Scientist: The target is an ASCH domain-containing protein from Bacillota: MEHIAYCDAKEKELQSLLDGTKTMLIRGAAGRKLPHGRVNEGEVIYLLENAGSATVRARAVVSFAWFSEKLTPEASSQIVKEHIAPLKLSAAQVKRWAGKRYLCLIGLADVRVIEPFAFLRTKSMDDWICIPSIKDVMA

The starting design is a 69-residue minibinder: QLSRAEEIIRDLRPLFRVTRASLREEIRRGEGEEGRAAFRRAKRQFIRQLRRYPDSPEARELIALIRSN

Co-folded model of the target and the binder:
């Protein structure tokens, strides 16, 4: 499986991943929403920003994937707070994820710029996409 | 470089600690069968991650800790 993940343009998330100050992505929800349980170490993640066109600009390799069981709000908040450094979260982003019932932590290695390409976006509003191969969705 | 395994293990220790505390609280509140099953799944995930670093004494130590809890 390969992945496409939207980076937060306002928080300059993609730049932080490229310069190495951010080494981890977080996702969380009330349920087991993607990418929960769907990411394995060694898989490739393609990265784009959530502002503008559906244009992939970078890629990374999964170095670490962890998916929580159901969490109390307190445990959820503690996990977020203890991983602020690799996640490089602003106070607003801490509030976004802290307390979510299910969390996913995805560590990234080999983050690099690639030749940009557009992909065929579905009408889904998901900010994480799992596919058999990126070639299936390249425009 | 030699820090890849150390970084991952450093991240996994507090995750295990918080996970254990959260699931023990759930078991204590009377959701014991579901809570115990969740804890077994969580332990398997942690061990699988750590087994990727078989030459790390720190990984072996943490696996032993997980199995003892």
């Amino acid at each position: 499986m390969e992945h496409i993940a939207y980076c937060d343009a306002k928080e300059k998330e993609l730049q932080s991943l490229l310069d190495g100050t951010k080494t981890m992505l977080i996702r969380g929800a009330a349920g087991r929403k993607l990418p929960h349980g769907r990411v394995n170490e060694g898989e490739v993640i393609y990265l784009l920003e959530n502002a503008g066109s559906a244009t992939v600009r970078a890629r990374a390799v999964v170095s670490f994937a962890w998916f929580s069981e159901k969490l109390t709000p307190e445990a959820s908040s503690q996990i977020v707070k203890e991983h602020i450094a690799p996640l490089k979260l602003s106070a607003a982003q801490v509030k976004r994820w802290a307390g979510k019932r299910y969390l996913c932590l995805i560590g990234l290695a080999d983050v690099r710029v690639i030749e940009p390409f557009a992909f065929l976006r579905t009408k889904s509003m998901d900010d994480w996409i799992c596919i058999p191969s990126i070639k299936d969705v390249m425009a | 470089q030699l820090s890849r395994a150390e970084e991952i293990i450093r991240d996994l220790r507090p995750l295990f600690r918080v996970t254990r505390a959260s699931l023990r609280e759930e078991i204590r509140r009377g959701e014991g069968e579901e809570g115990r099953a969740a804890f077994r799944r969580a332990k398997r995930q942690f061990i699988r991650q750590l087994r990727r670093y078989p030459d790390s004494p720190e990984a072996r130590e943490l696996i032993a800790l997980i199995r003892s809890n």

Where do they meet?

Colleague: Binder helix 1 lies against target strand residues F64 and W66 and a helical stretch bearing A75, Q78, I79 and H83. Helix 2 runs along target A65 to F67, between the glutamates E41 and E69. Every structure and outcome here is computed, with no experiment to confirm it.

Scientist: What happens with I8L/Q45G?

Colleague: In helix 1, I8 rests on target F64. In helix 2, Q45 lies against target W66 and hydrogen-bonds to the F67 backbone. The design ranks lower than the start. L8 keeps its contact, but G45 holds neither, and glycine may also weaken the helix.

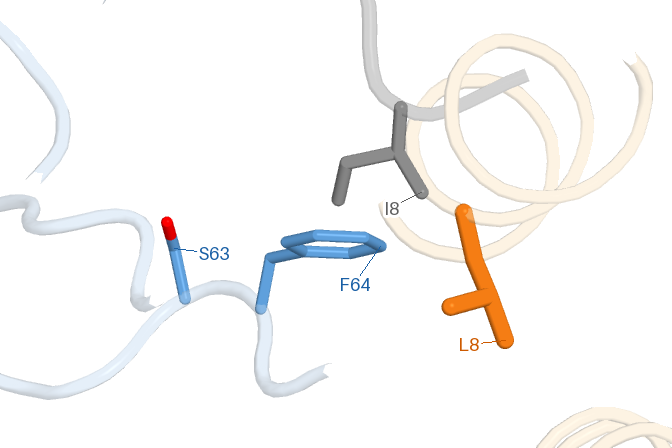
I8L beside target S63 and F64, with the old side chain gray, the new one orange and target residues blue. These views use one predicted model apiece and draw its polar contacts as dashes; a bond that most other predictions lack is treated as absent in the text.

Scientist: And Q45S/F46K?

Colleague: Both original helix 2 residues lean on target W66. This design ranks far lower, with no reliable pose to inspect. Plausibly, serine is too short to replace glutamine, and a charged lysine suits the tryptophan ring less than phenylalanine does.

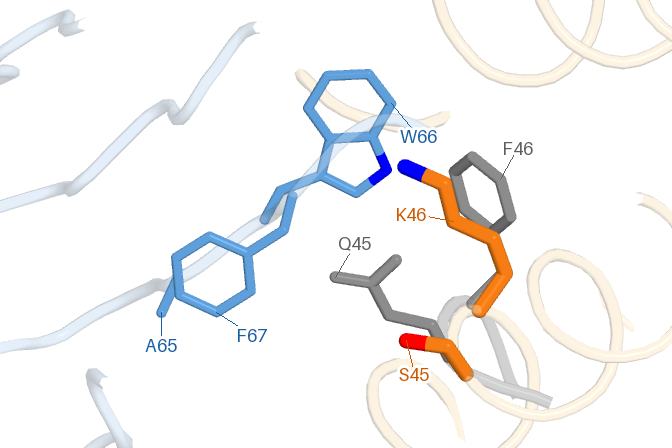
Q45S/F46K overlaid on the earlier pose, with target A65, W66 and F67.

Scientist: What about R17E/V18I, in helix 1?

Colleague: R17 forms a salt bridge with target E82, and V18 sits against target A75, Q78 and I79. The design is predicted to bind better and becomes the parent sequence. E17 has no lasting contact, while I18 keeps all three neighbours. Its extra carbon may fill that patch better, though neither mutation is tried alone.

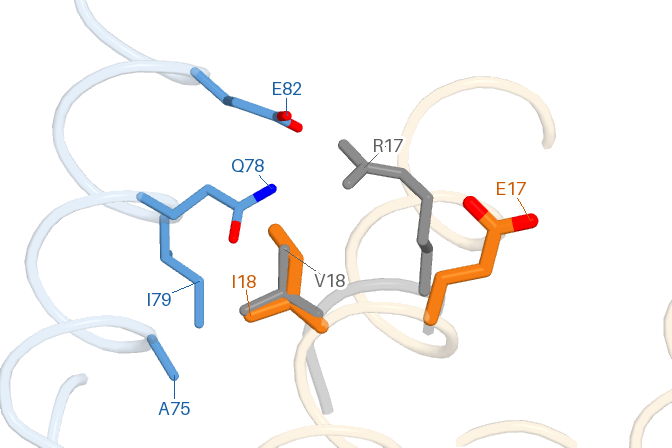
R17E/V18I with target A75, Q78, I79 and E82.

Scientist: How does R4K/F46M fare on that parent?

Colleague: R4, early in helix 1, hydrogen-bonds to target S63, and F46 meets target W66. The design ranks much lower. K4 loses the bond, while M46 still touches W66. Arginine's reach or the aromatic ring may be missed, and new contacts elsewhere, including binder Y53 to target E41, don't compensate.

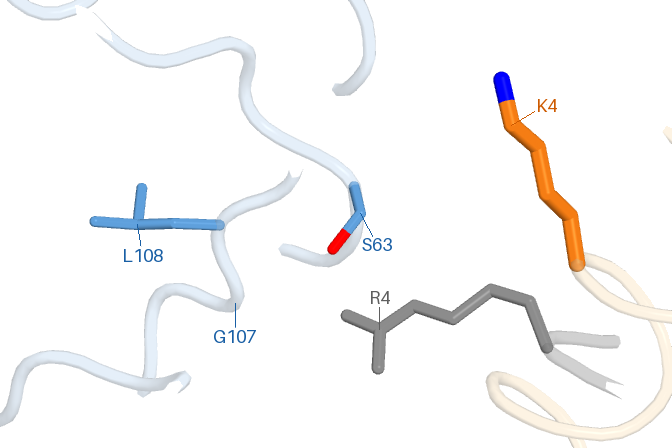
R4K with target S63, G107 and L108.

Scientist: What does I8L/L15I do?

Colleague: I8 contacts target F64, and L15 nestles among target W66, I79, H83 and L105. Predicted binding is worse. L8 again keeps F64, but I15 loses I79 and L105, and binder R4 and S22 lose their hydrogen bonds to target S63 and T72. Isoleucine branches nearer the backbone and may fit this pocket poorly, though I8L could contribute.

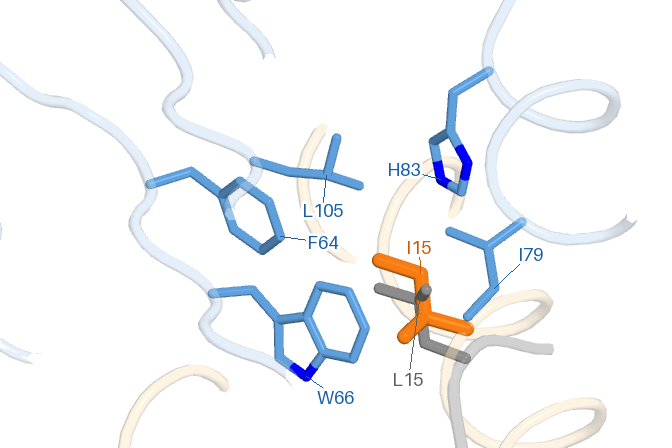
L15I among target F64, W66, I79, H83 and L105.

Scientist: And A38Y/A42R, in helix 2?

Colleague: A38 sits against target E69, which A42 only grazes. The design ranks far lower and has no dependable pose. Two large side chains probably crowd a spot where the helix passes close to the target.

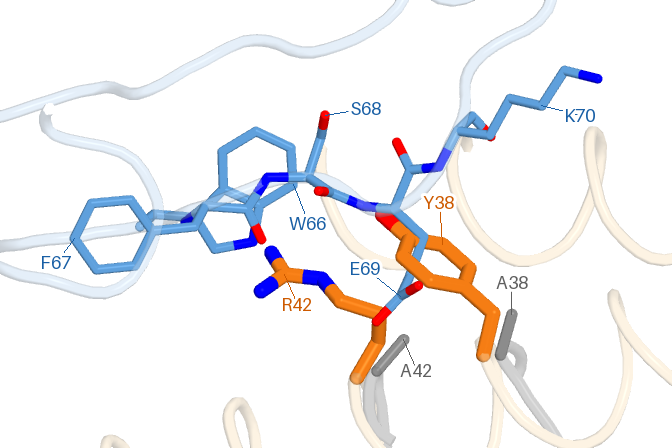
A38Y/A42R overlaid on the earlier pose, with target W66, F67, S68, E69 and K70.

Scientist: What comes of E26L/Q49D?

Colleague: E26, in helix 1, brushes target K70 and T72. Q49, in helix 2, rests on target F64 and hydrogen-bonds to the A65 backbone. This one ranks lower. L26 settles against K70 and T72, but D49 only skims A65. Aspartate is shorter and has no amide to donate a hydrogen bond, which may outweigh the added packing.

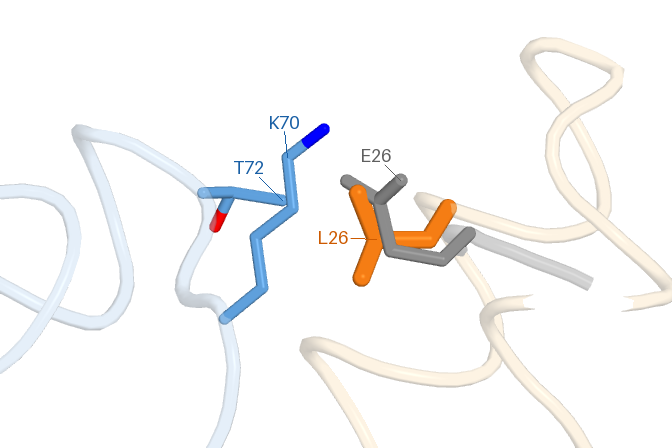
E26L with target K70 and T72.

Scientist: How about R41Y/R48Y?

Colleague: Both are in helix 2. Binder R41 lies against target E69 and forms a salt bridge with it, despite the like charge of target R32 nearby. R48 hardly reaches target E41. The design is predicted to bind much worse. Y41 touches E69 without the charge pairing, Y48 makes no stable contact, and binder Q45 loses its backbone bond. The missing salt bridge is a likely contributor.

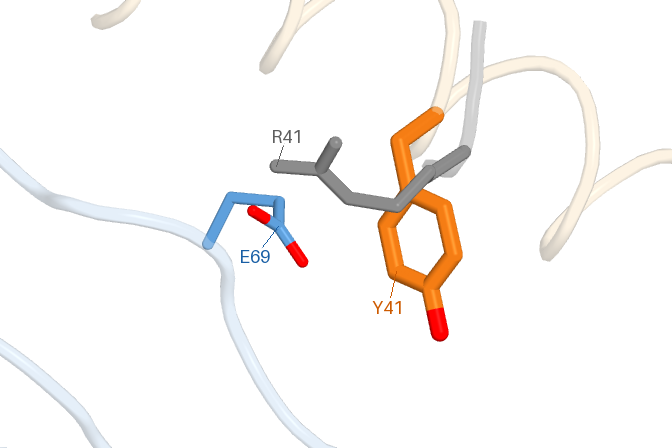
R41Y with target E69.

Scientist: And L23I/R48E?

Colleague: L23, in helix 1, just brushes target E69 and K70, as R48 does target E41. The ranking is about unchanged, and the parent sequence stays. Neither new residue holds a contact, so these marginal ones apparently contribute little, even with the charge at 48 reversed.

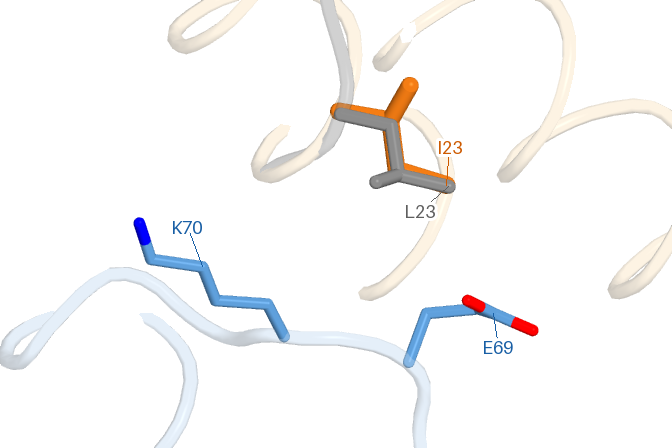
L23I with target E69 and K70.

Scientist: What happens with I18S/F46L?

Colleague: I18 covers target A75, Q78 and I79, while F46 leans on target W66. The design ranks far lower. S18 retains only I79, and L46 scarcely reaches W66. Both patches lose nonpolar cover, so either could explain the drop.

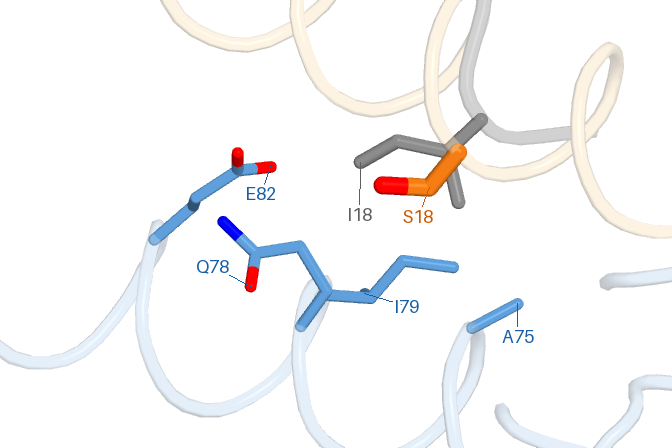
I18S with target A75, Q78, I79 and E82.

Scientist: What about L15Q/R41E?

Colleague: L15 occupies the pocket by target W66 and I79, and R41 pairs with target E69. Predicted binding is far worse, and no trustworthy pose emerges. In the parent's arrangement, a polar amide would enter a largely hydrophobic pocket and two negative charges would face each other, both probably costly.

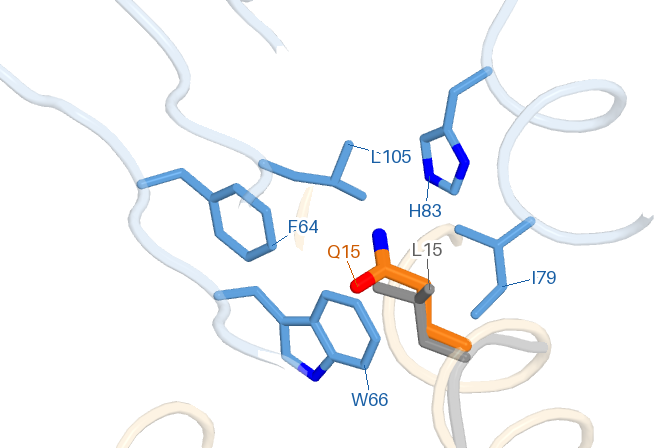
L15Q overlaid on the earlier pose, with target F64, W66, I79, H83 and L105.

Scientist: And L12F/R52M?

Colleague: L12, in helix 1, contacts target F64. R52, in helix 2, lies against target E41, forms a salt bridge with it and hydrogen-bonds to the target S63 backbone. The design ranks much lower. F12 still meets F64 and M52 still meets E41, but both polar links vanish. That loss may be the cause, though the bulkier F12 could also hurt.

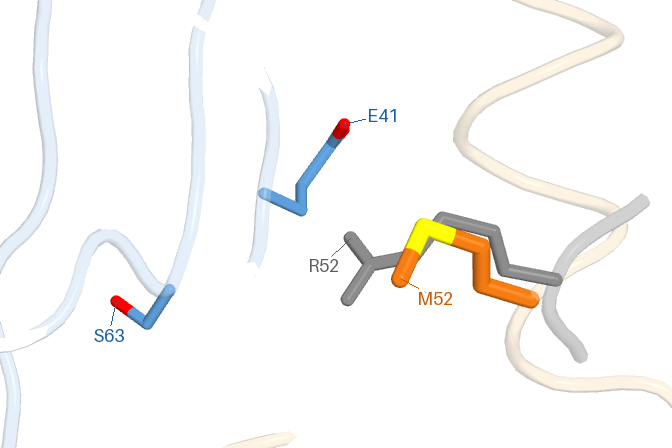
R52M with target E41 and S63.

Scientist: How does E7Q/E26Q do?

Colleague: In helix 1, E7 has no regular target contact, and E26 grazes target K70 and T72. The design ranks higher and becomes the parent sequence. Q7 stays uninvolved, while Q26 rests on T72 and hydrogen-bonds to the K70 backbone. Binder P14 and I18 now touch target H83, L15 trades H83 for target I84, and R4 loses its bond to target S63. Unlike glutamate or leucine, glutamine can donate a hydrogen bond, which plausibly helps, though removing two negative charges may matter too.

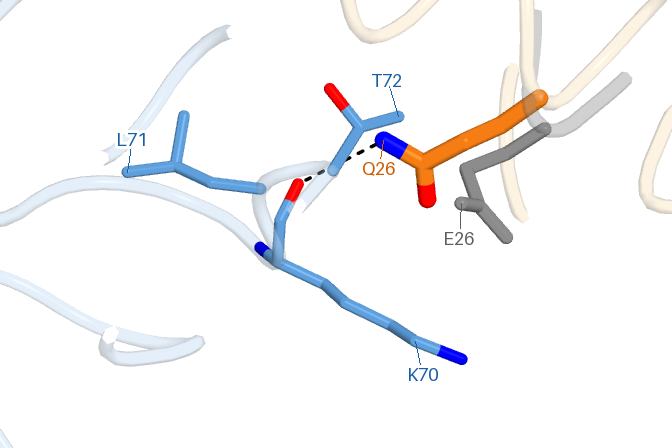
E26Q with target K70, L71 and T72.

Scientist: What does A38V/R41K do to that parent?

Colleague: A38 and R41 both sit against target E69, with R41 supplying the salt bridge. The design ranks lower. V38 and K41 preserve those contacts, so local pairing doesn't explain it. Binder P14 and I18 lose target H83, and binder E31 loses its salt bridge to target K70, suggesting a small shift in seating.

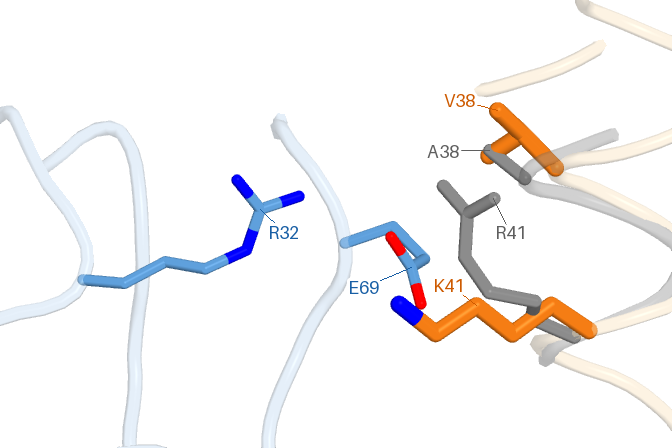
A38V/R41K with target R32 and E69.

Scientist: And P14L/L23I?

Colleague: P14, in helix 1, touches target H83, and L23 skims target E69 and K70. The design ranks about level with the parent, which is kept. L14 meets target E82 instead, I23 again has no lasting contact, and binder L15 returns from target I84 to H83. These arrangements seem roughly equivalent.

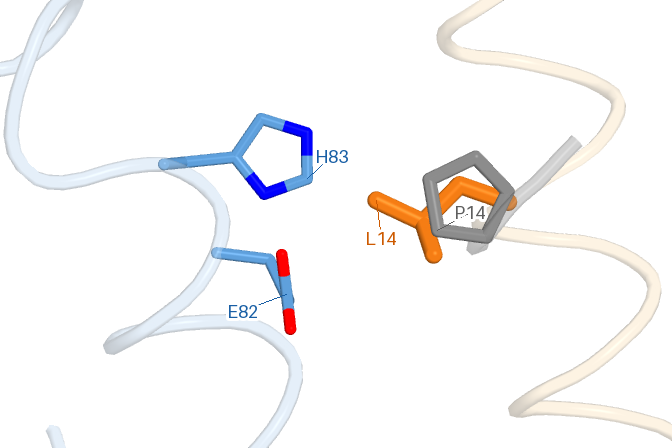
P14L with target E82 and H83.

Scientist: What about L23Y/E31Y?

Colleague: L23 has only those glancing contacts, while E31, in the loop between the helices, forms a salt bridge with target K70. The design is predicted to bind far worse. Y23 lies against target E69 and hydrogen-bonds to its backbone, but Y31 holds nothing, and binder R4 loses a bond to the target L108 backbone. The lost charge pair may be responsible, or Y23's bulk may displace the helix.

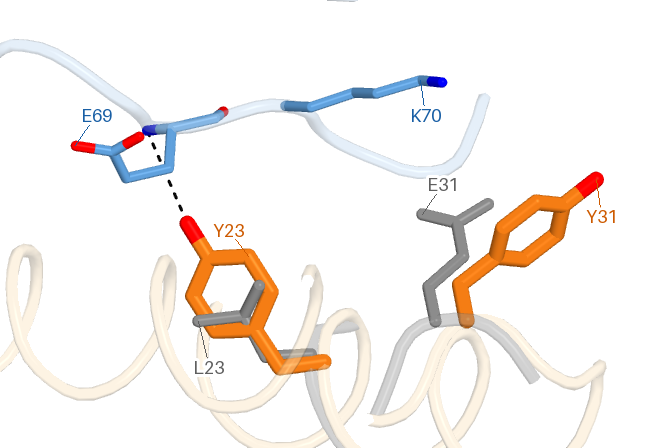
L23Y/E31Y with target E69 and K70.

Scientist: And I18V/S22H?

Colleague: I18 now touches target A75, Q78, I79 and H83, and S22, a turn along helix 1, hydrogen-bonds to the target T72 backbone. The design ranks lower. V18 loses A75 and H83. H22 reaches target L71, T72 and A75 and bonds to the K70 backbone, while binder Q26 loses its own bond there. Histidine may simply displace useful contacts as valine covers less of the patch.

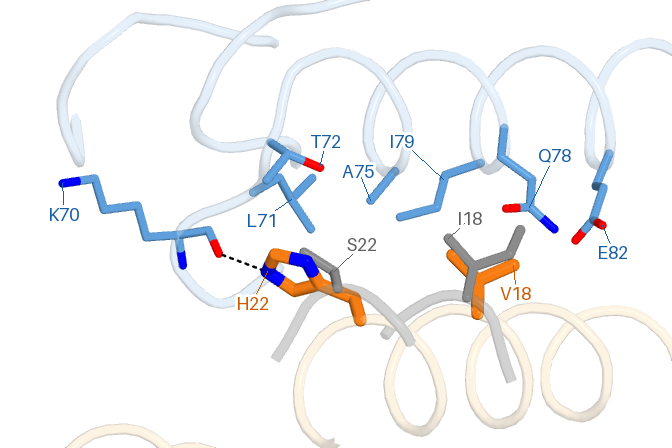
I18V/S22H with target K70, L71, T72, A75, Q78, I79 and E82.

Scientist: Which design ranks highest overall?

Colleague: The one carrying E7Q/R17E/V18I/E26Q, which ranks above the start and has a confidently predicted interface: QLSRAEQIIRDLRPLFEITRASLREQIRRGEGEEGRAAFRRAKRQFIRQLRRYPDSPEARELIALIRSN

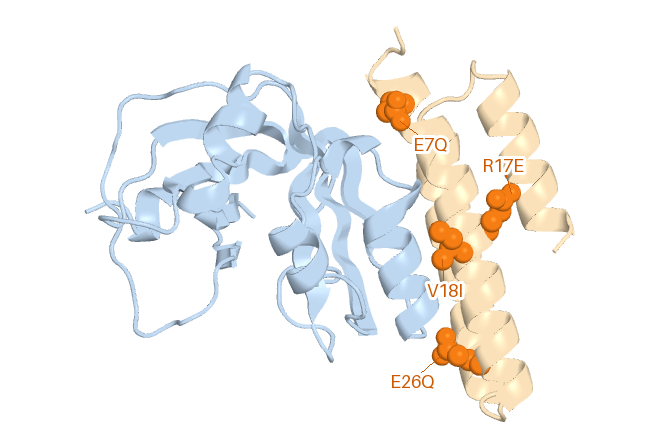
The final complex, with the target pale blue, the binder pale orange and side chains that differ from the start as orange spheres.

Scientist: So what does this target want from a binder?

Colleague: Every mutation comes in a pair, so individual preferences are inferences. The predictions favor a hydrophobic core: binder I8 and L12 on target F64, L15 in the pocket by target W66, I79 and L105, I18 over target A75 and I79, and aromatic F46 against target W66.

Around it, they favor hydrogen bonds to the target backbone from binder S22, Q26, Q45, Q49 and R4. They also favor complementary charges, with binder R41 at target E69, R52 near target E41, and E31 at target K70. Binder positions 14 and 48 tolerate some change, as does 23 with isoleucine.

They disfavor polar residues in the core, bulk at 38 and 42, shortened side chains at 45 and 49, and loss of those flanking charges. Even isoleucine at 15 or lysine at 41 appears in lower-ranking designs, so similar chemistry may not suffice without the same shape.